Engineer: The target is a DUF3806 domain-containing protein from Nocardia: MGEDRPYSEFELRRLAKQQVSPEFRAWLDREVDDLARLLHVVPRLAELDDPWTVDGLAAIEDAALVRFPNPGETVTDDEMAYLALCARGIGHTYLRAMGVGKWVWVQILDGNPIGAALEFPGIGVYVDPEESIRRVIFGREPATLARELHTLITWDTPVCP

The starting minibinder is: MTYKEEKEKQLKKLRSLLKDPEVQKDPQAVKTIKKLIELLEASPDGKFGADFPFIYIKNYKLN

Predicted structure:
């Protein structure tokens, strides 16, 4: 089948079990250490009075653009780990800016491994910060992360041409 | 696949989903899909990747 479709009742029950899995708890428990590691590998982020702001998103974006000047289809384990750290910082910043929402443990795309994503009340999509940072390095457009956050903040406002 | 081709592919998928009777029974899903179409249609063809991250509809099996 290649078509997108609603989850079955079985898939919804599996989703609920994933939220209490040991793997997700372990991932959540690493947050403090991984955010500290992100500050180490993105020094401009560490220089900010508050790293978890729109200015911090710009710092993460700029660092990733330097780190991946010619991103390829394959990435090394070290490159994947760097992007995963970026994703934690992005998600942490989005959650703080929104004031609501949470991490969830989901398989978003068929064939991909289960991973962390963001869920916000009243917003019917998951936000995947690893995809957000991939859009930065492949798309290389200005202020990609800040514009994504703006879209989340203004989700209920109609888009004007 | 180019950004323009991906945008067109995603619009086709979203419009097809909007016609699905099971989707139509879920007002939050309908609202979400309409918002994604609005965002995609407003996005310039050459800017899709930067402007449209939100294809991951909650509680949907996606390809």
């Amino acid at each position: 089948m290649g078509e997108d479709r609603p989850y079955s009742e079985f898939e919804l029950r599996r989703l609920a079990k994933q939220q209490v899995s040991p793997e997700f708890r372990a991932w959540l428990d690493r947050e403090v250490d991984d955010l500290a590691r992100l500050l180490h590998v993105v020094p401009r982020l560490a220089e900010l009075d508050d790293p978890w702001t729109v200015d911090g998103l710009a710092a993460i974006e700029d660092a990733a653009l330097v780190r991946f000047p010619n991103p390829g289809e394959t990435v090394t384990d070290d490159e994947m780990a760097y992007l995963a750290l970026c994703a934690r910082g992005i998600g942490h910043t989005y959650l703080r800016a929104m004031g609501v929402g949470k991490w969830v443990w989901v398989q978003i795309l068929d064939g991909n491994p289960i991973g962390a994503a963001l869920e916000f009340p009243g917003i019917g999509v998951y936000v995947d910060p690893e995809e957000s940072i991939r859009r930065v390095i492949f798309g290389r457009e200005p202020a990609t992360l800040a514009r994504e956050l703006h879209t989340l903040i203004t989700w209920d406002t109609p888009v004007c041409p | 696949m180019t950004y323009k081709e991906e945008k067109e592919k995603q619009l086709k998928k979203l419009r097809s989903l909007l016609k699905d009777p099971e989707v139509q029974k879920d007002p939050q899903a309908v609202k979400t899909i309409k918002k994604l179409i609005e965002l995609l249609e407003a996005s310039p063809d050459g800017k899709f990747g930067a402007d449209f991250p939100f294809i991951y509809i909650k509680n949907y099996k996606l390809n």

Analyst: All structures and binding outcomes here are computed predictions, not measurements.

Engineer: If K58→E/K61→Y were made in the binder, would binding suffer?

Analyst: Yes, predicted binding suffers badly. In the parent sequence, K58 forms a salt bridge with target E119, and K61 with target E11 and D110. The mutant cannot be placed reliably. Removing both positive charges beside acidic residues may be responsible, but the two effects cannot be separated.

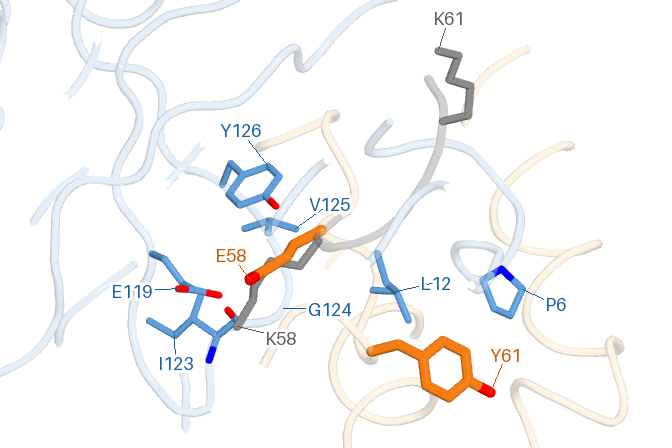
K58→E/K61→Y near target E119, V125 and Y126, with old side chains gray, new ones orange and target residues blue. These views use one predicted model apiece and draw its polar contacts as dashes; the description keeps to bonds found in a majority of the models.

Engineer: Can L39→R/L62→D be regarded as beneficial for engaging the target?

Analyst: No, it is predicted to be highly detrimental. At binder position 39, arginine trades leucine's packing against target T151 and W155 for hydrogen bonds to T154. Binder D62 loses the backbone bond to target D110 and puts a negative charge near target D4. Either change could hurt.

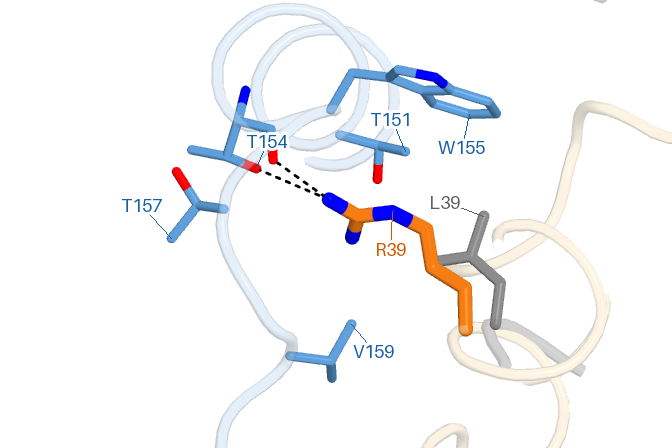
L39→R beside target T151, T154, W155 and V159.

Engineer: Does N59→I improve complementarity at the interface?

Analyst: No, modelled binding worsens sharply. Binder N59 pairs its backbone with target Y7 and rests against L12, whereas isoleucine only grazes the surface. The pose shifts, and binder Y56 loses its backbone bond to target Y126. A β-branched residue may not suit this loop's shape.

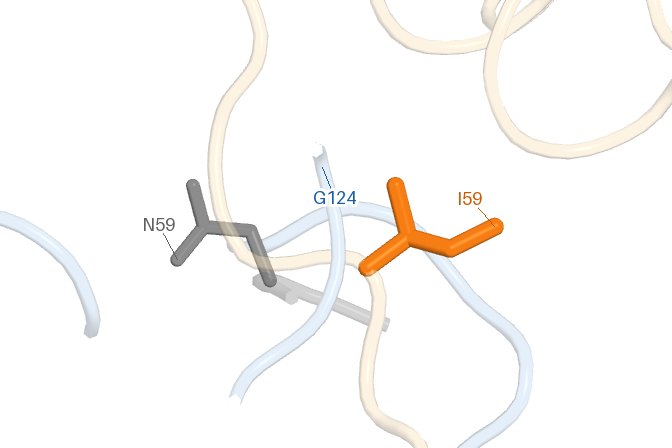
N59→I near target G124, with the old binder laid onto the new pose.

Engineer: How does the K58→I mutant fare compared with the parent sequence?

Analyst: It fares worse in the prediction. The lysine lies along target G124, V125 and Y126, with a backbone bond to G124 and the salt bridge to E119. Isoleucine merely brushes V125, so the loss of that broad contact probably explains the drop.

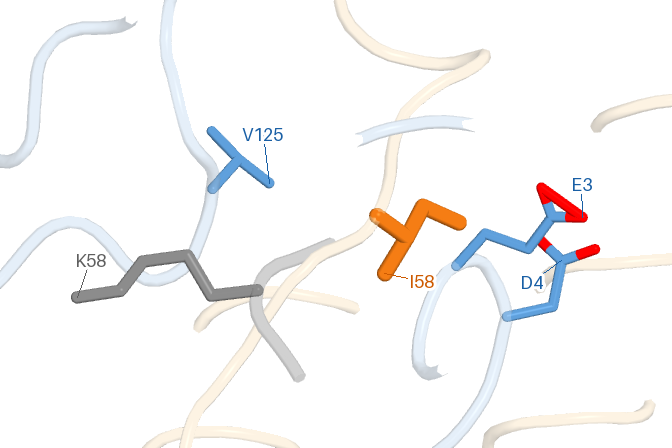
K58→I with target E3, D4 and V125, the old binder overlaid on the new pose.

Engineer: Y60→Q: good idea or bad idea for binding?

Analyst: Bad idea; predicted binding drops steeply. Binder Y60 rests on target R5 and P6, while glutamine keeps only R5. The backbone bond from binder L62 to target D110 also goes. A flexible polar side chain probably covers the proline ring poorly.

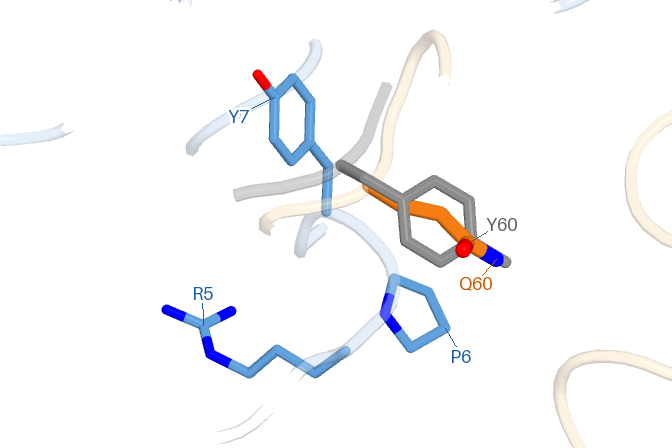
Y60→Q beside target R5, P6 and Y7.

Engineer: Could E22→D/Y60→R give the binder a tighter hold?

Analyst: No, a looser hold is expected. Binder R60 still contacts target R5 and P6, but the shorter D22 no longer reaches P6, and binder L62 again loses its bond to target D110. Lost packing or a positive charge beside target R5 could each contribute.

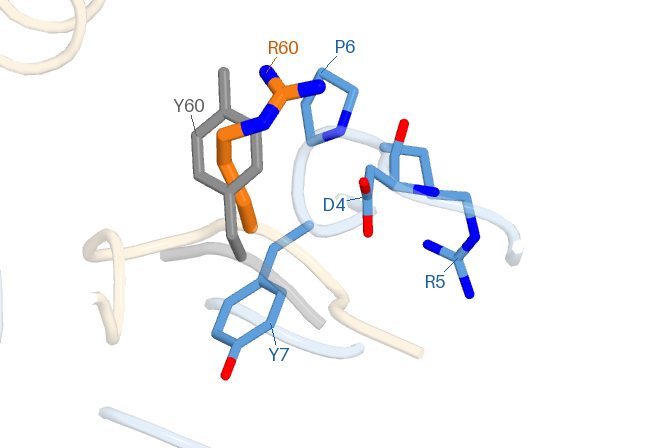
Y60→R beside target D4, R5 and P6.

Engineer: If I55→F were made, would binding suffer?

Analyst: No, predicted binding actually improves, and this becomes the parent sequence. I55, on the binder's strand, has no stable target contact. Phenylalanine nestles against target V125, V127, E148, T151, L152 and W155. Covering this largely hydrophobic patch apparently outweighs the contacts lost at binder Y56 and K61.

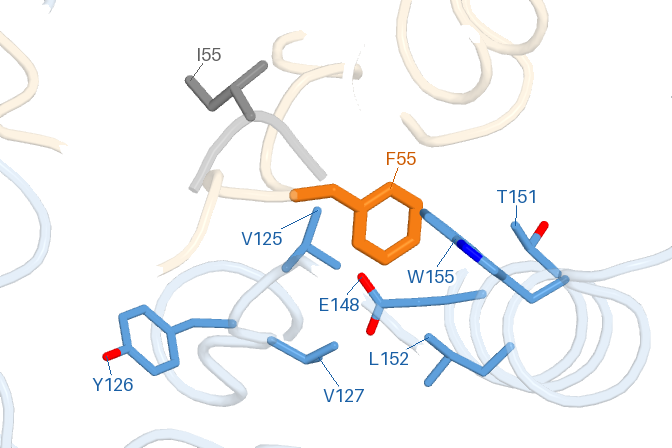
I55→F among target V125, V127, L152 and W155.

Engineer: Can F54→A be considered beneficial?

Analyst: Yes, it is predicted to be beneficial, and it is carried forward. Binder F54, just before the strand, only skims target R135. Alanine makes a backbone hydrogen bond with target D128 and sits against E131 and S132. The smaller side chain seems to let the main chain approach.

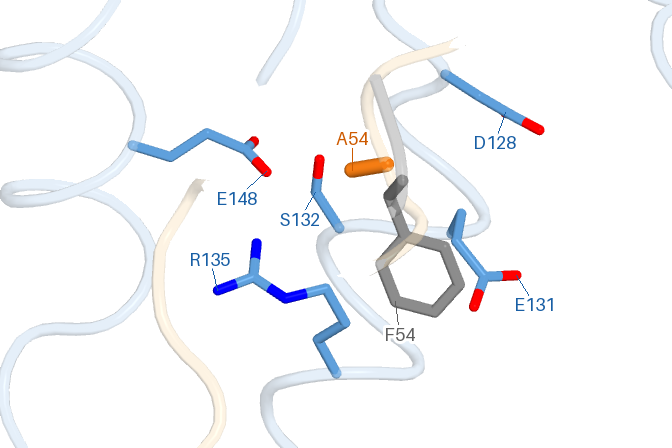
F54→A near target D128, E131, S132 and R135.

Engineer: Does G46→D/D51→F improve the fit to the target?

Analyst: Yes, computed binding improves, and both mutations join the parent sequence. Neither loop position had a lasting contact just beforehand. Now binder F51 lies against target E141 and R147, binder K47 forms a salt bridge with E141, and binder A50 meets target G139 and E141. Binder D46 stays out of contact but might shape the loop, so the credit belongs to the pair.

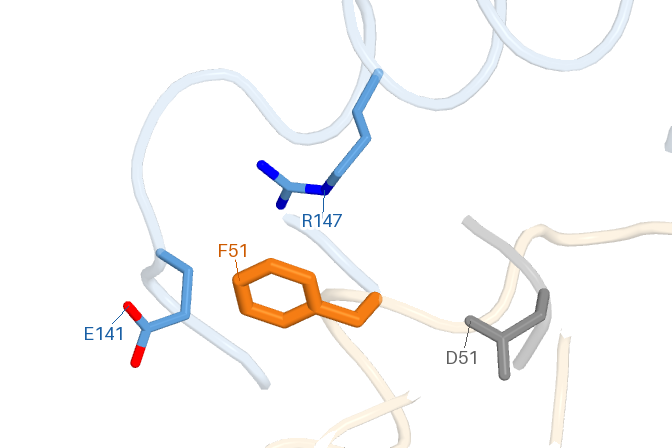
D51→F beside target E141 and R147, with the old binder laid onto the new pose.

Engineer: Briefly, how does L39→A/Y60→L compare with the parent sequence?

Analyst: It is predicted to fare far worse. L39, in the binder's third helix, touches target T151 and V159, and alanine reaches neither. Binder L60 retains target R5 and P6 and adds D4. That makes position 39 the likelier cause, though it is not isolated.

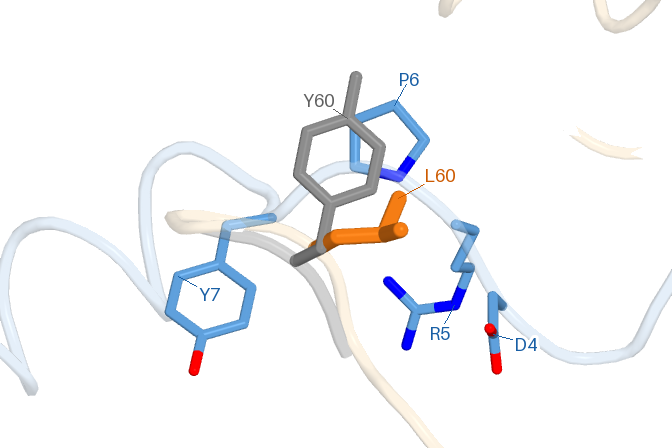
Y60→L beside target D4, R5 and P6.

Engineer: Is A54→F/F55→I a good or bad idea?

Analyst: A bad one; expected affinity falls a long way. With both starting residues restored, binder F54 takes over the hydrophobic patch and I55 has no stable contact. The backbone bonds from binder A54 to target D128 and E148 vanish. Filling the patch seems insufficient unless the neighboring backbone also sits well.

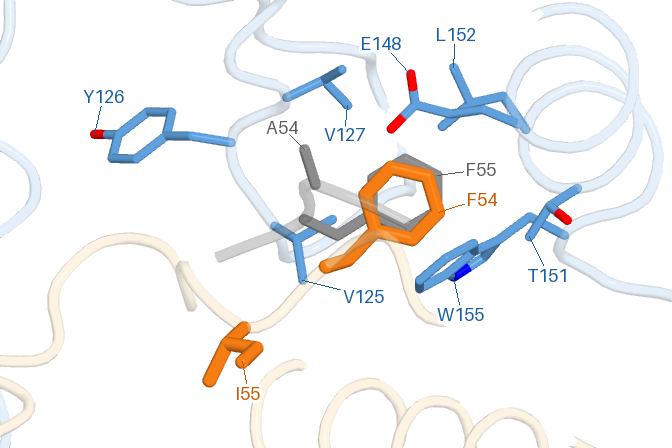
A54→F/F55→I among target V125, V127, L152 and W155.

Engineer: Could Y60→I tighten the hold on the target?

Analyst: No, the modelled hold stays similar, and Y60 remains. Isoleucine preserves contact with target R5 and P6 and adds D4, while binder N63 loses a hydrogen bond to D4. An aromatic ring appears unnecessary here, which adds to the suspicion of L39→A in the earlier pair.

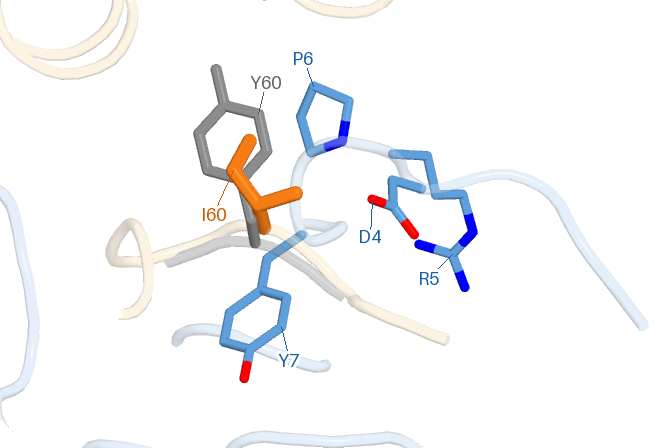
Y60→I beside target D4, R5 and P6.

Engineer: Would binding suffer with K58→P?

Analyst: No, it is predicted to hold steady, and the parent sequence keeps K58. Proline gives up the salt bridge to target E119 and the backbone bond to G124, yet still lies along G124, V125 and Y126. Binder T32 gains hydrogen bonds to the target backbone at I123 and G124, which may compensate. Isoleucine lost most of this packing in an earlier parent sequence, so fit may matter more than charge.

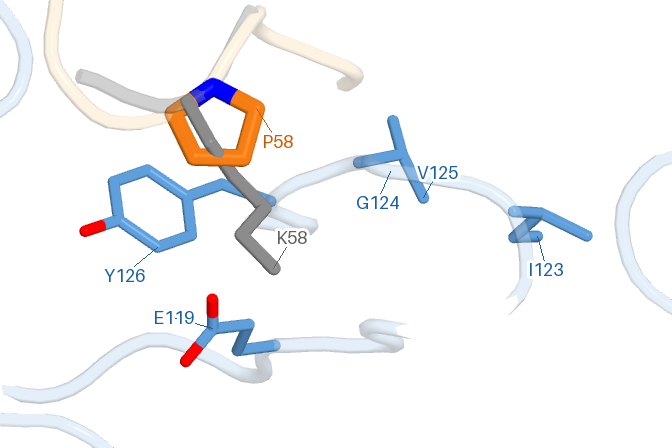
K58→P near target E119, G124, V125 and Y126.

Engineer: Is L62→V beneficial for engaging the target?

Analyst: No, it is computed to be detrimental. Near the binder's C-terminus, valine keeps the contact with target L109 and the backbone bond to D110, but loses leucine's packing against D4. Binder N63 also drops a hydrogen bond to D4. Valine is plausibly too short.

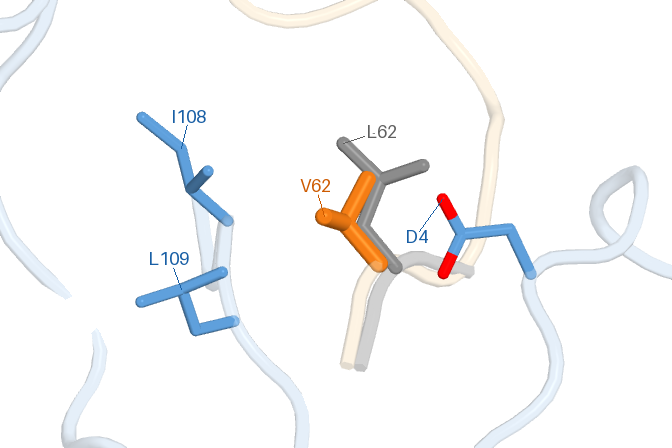
L62→V near target D4, I108 and L109.

Engineer: Does F51→W improve complementarity?

Analyst: No, predicted binding is essentially unchanged, so F51 stays. Phenylalanine touches target E141 and R147, and tryptophan only R147. The larger ring finds no additional partner.

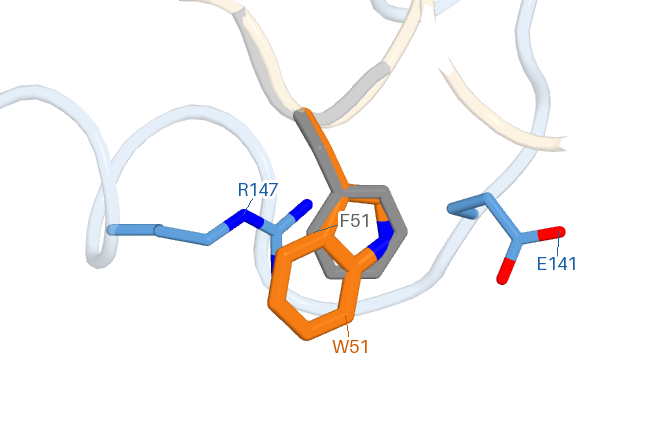
F51→W beside target E141 and R147.

Engineer: How does Q28→H fare relative to the parent sequence?

Analyst: About equally in the prediction, and it is not kept. Q28, in the binder's third helix, lightly touches target G122, I123 and G124. Histidine settles against G124, apparently too small a gain to matter.

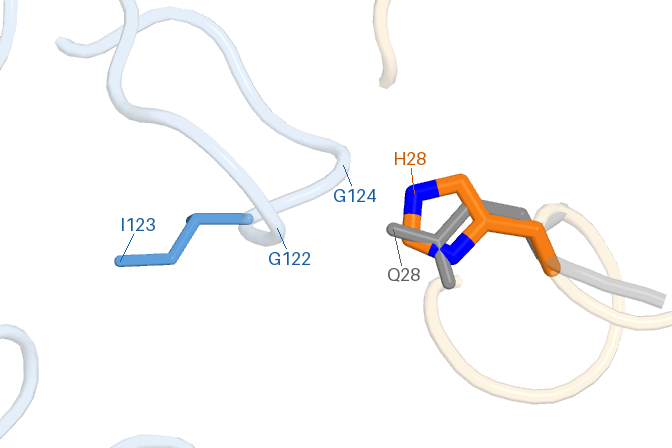
Q28→H near target G122, I123 and G124.

Engineer: Which design is best overall?

Analyst: The one carrying G46→D/D51→F/F54→A/I55→F, which has a confidently modelled interface and is predicted to bind far better than the start: MTYKEEKEKQLKKLRSLLKDPEVQKDPQAVKTIKKLIELLEASPDDKFGAFFPAFYIKNYKLN

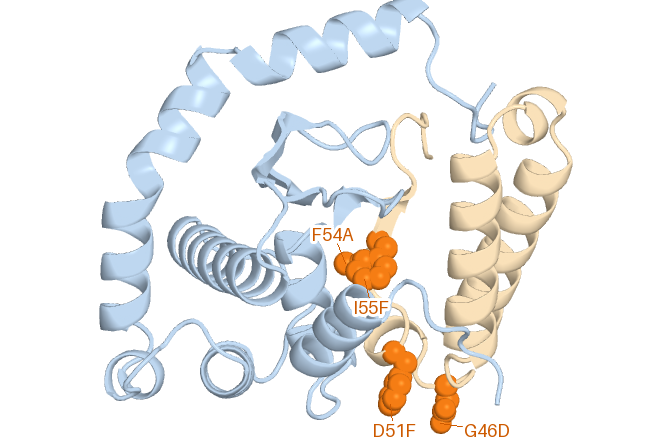
The final complex, with the target pale blue, the binder pale orange and the side chains that differ from the start as orange spheres.

Engineer: What does this target want from a binder?

Analyst: The predictions favor phenylalanine at binder position 55, against the target's hydrophobic patch around V125, V127, L152 and W155, with a small residue at binder 54 whose backbone can pair with target D128. They also favor an aromatic residue at binder 51 against target R147, seen only alongside binder D46, and probably leucine at binder 39.

Along the binder's tail, they favor a residue at 58 that lies along target G124 to Y126, as lysine and proline do, followed by asparagine at 59, tyrosine or isoleucine at 60, and leucine at 62. They argue against isoleucine at 58 or 59, glutamine at 60, valine at 62, and moving the ring from 55 to 54. Acidic residues at 58 or 62 and replacements of L39 or K61 also look risky, though that evidence comes only from paired mutations.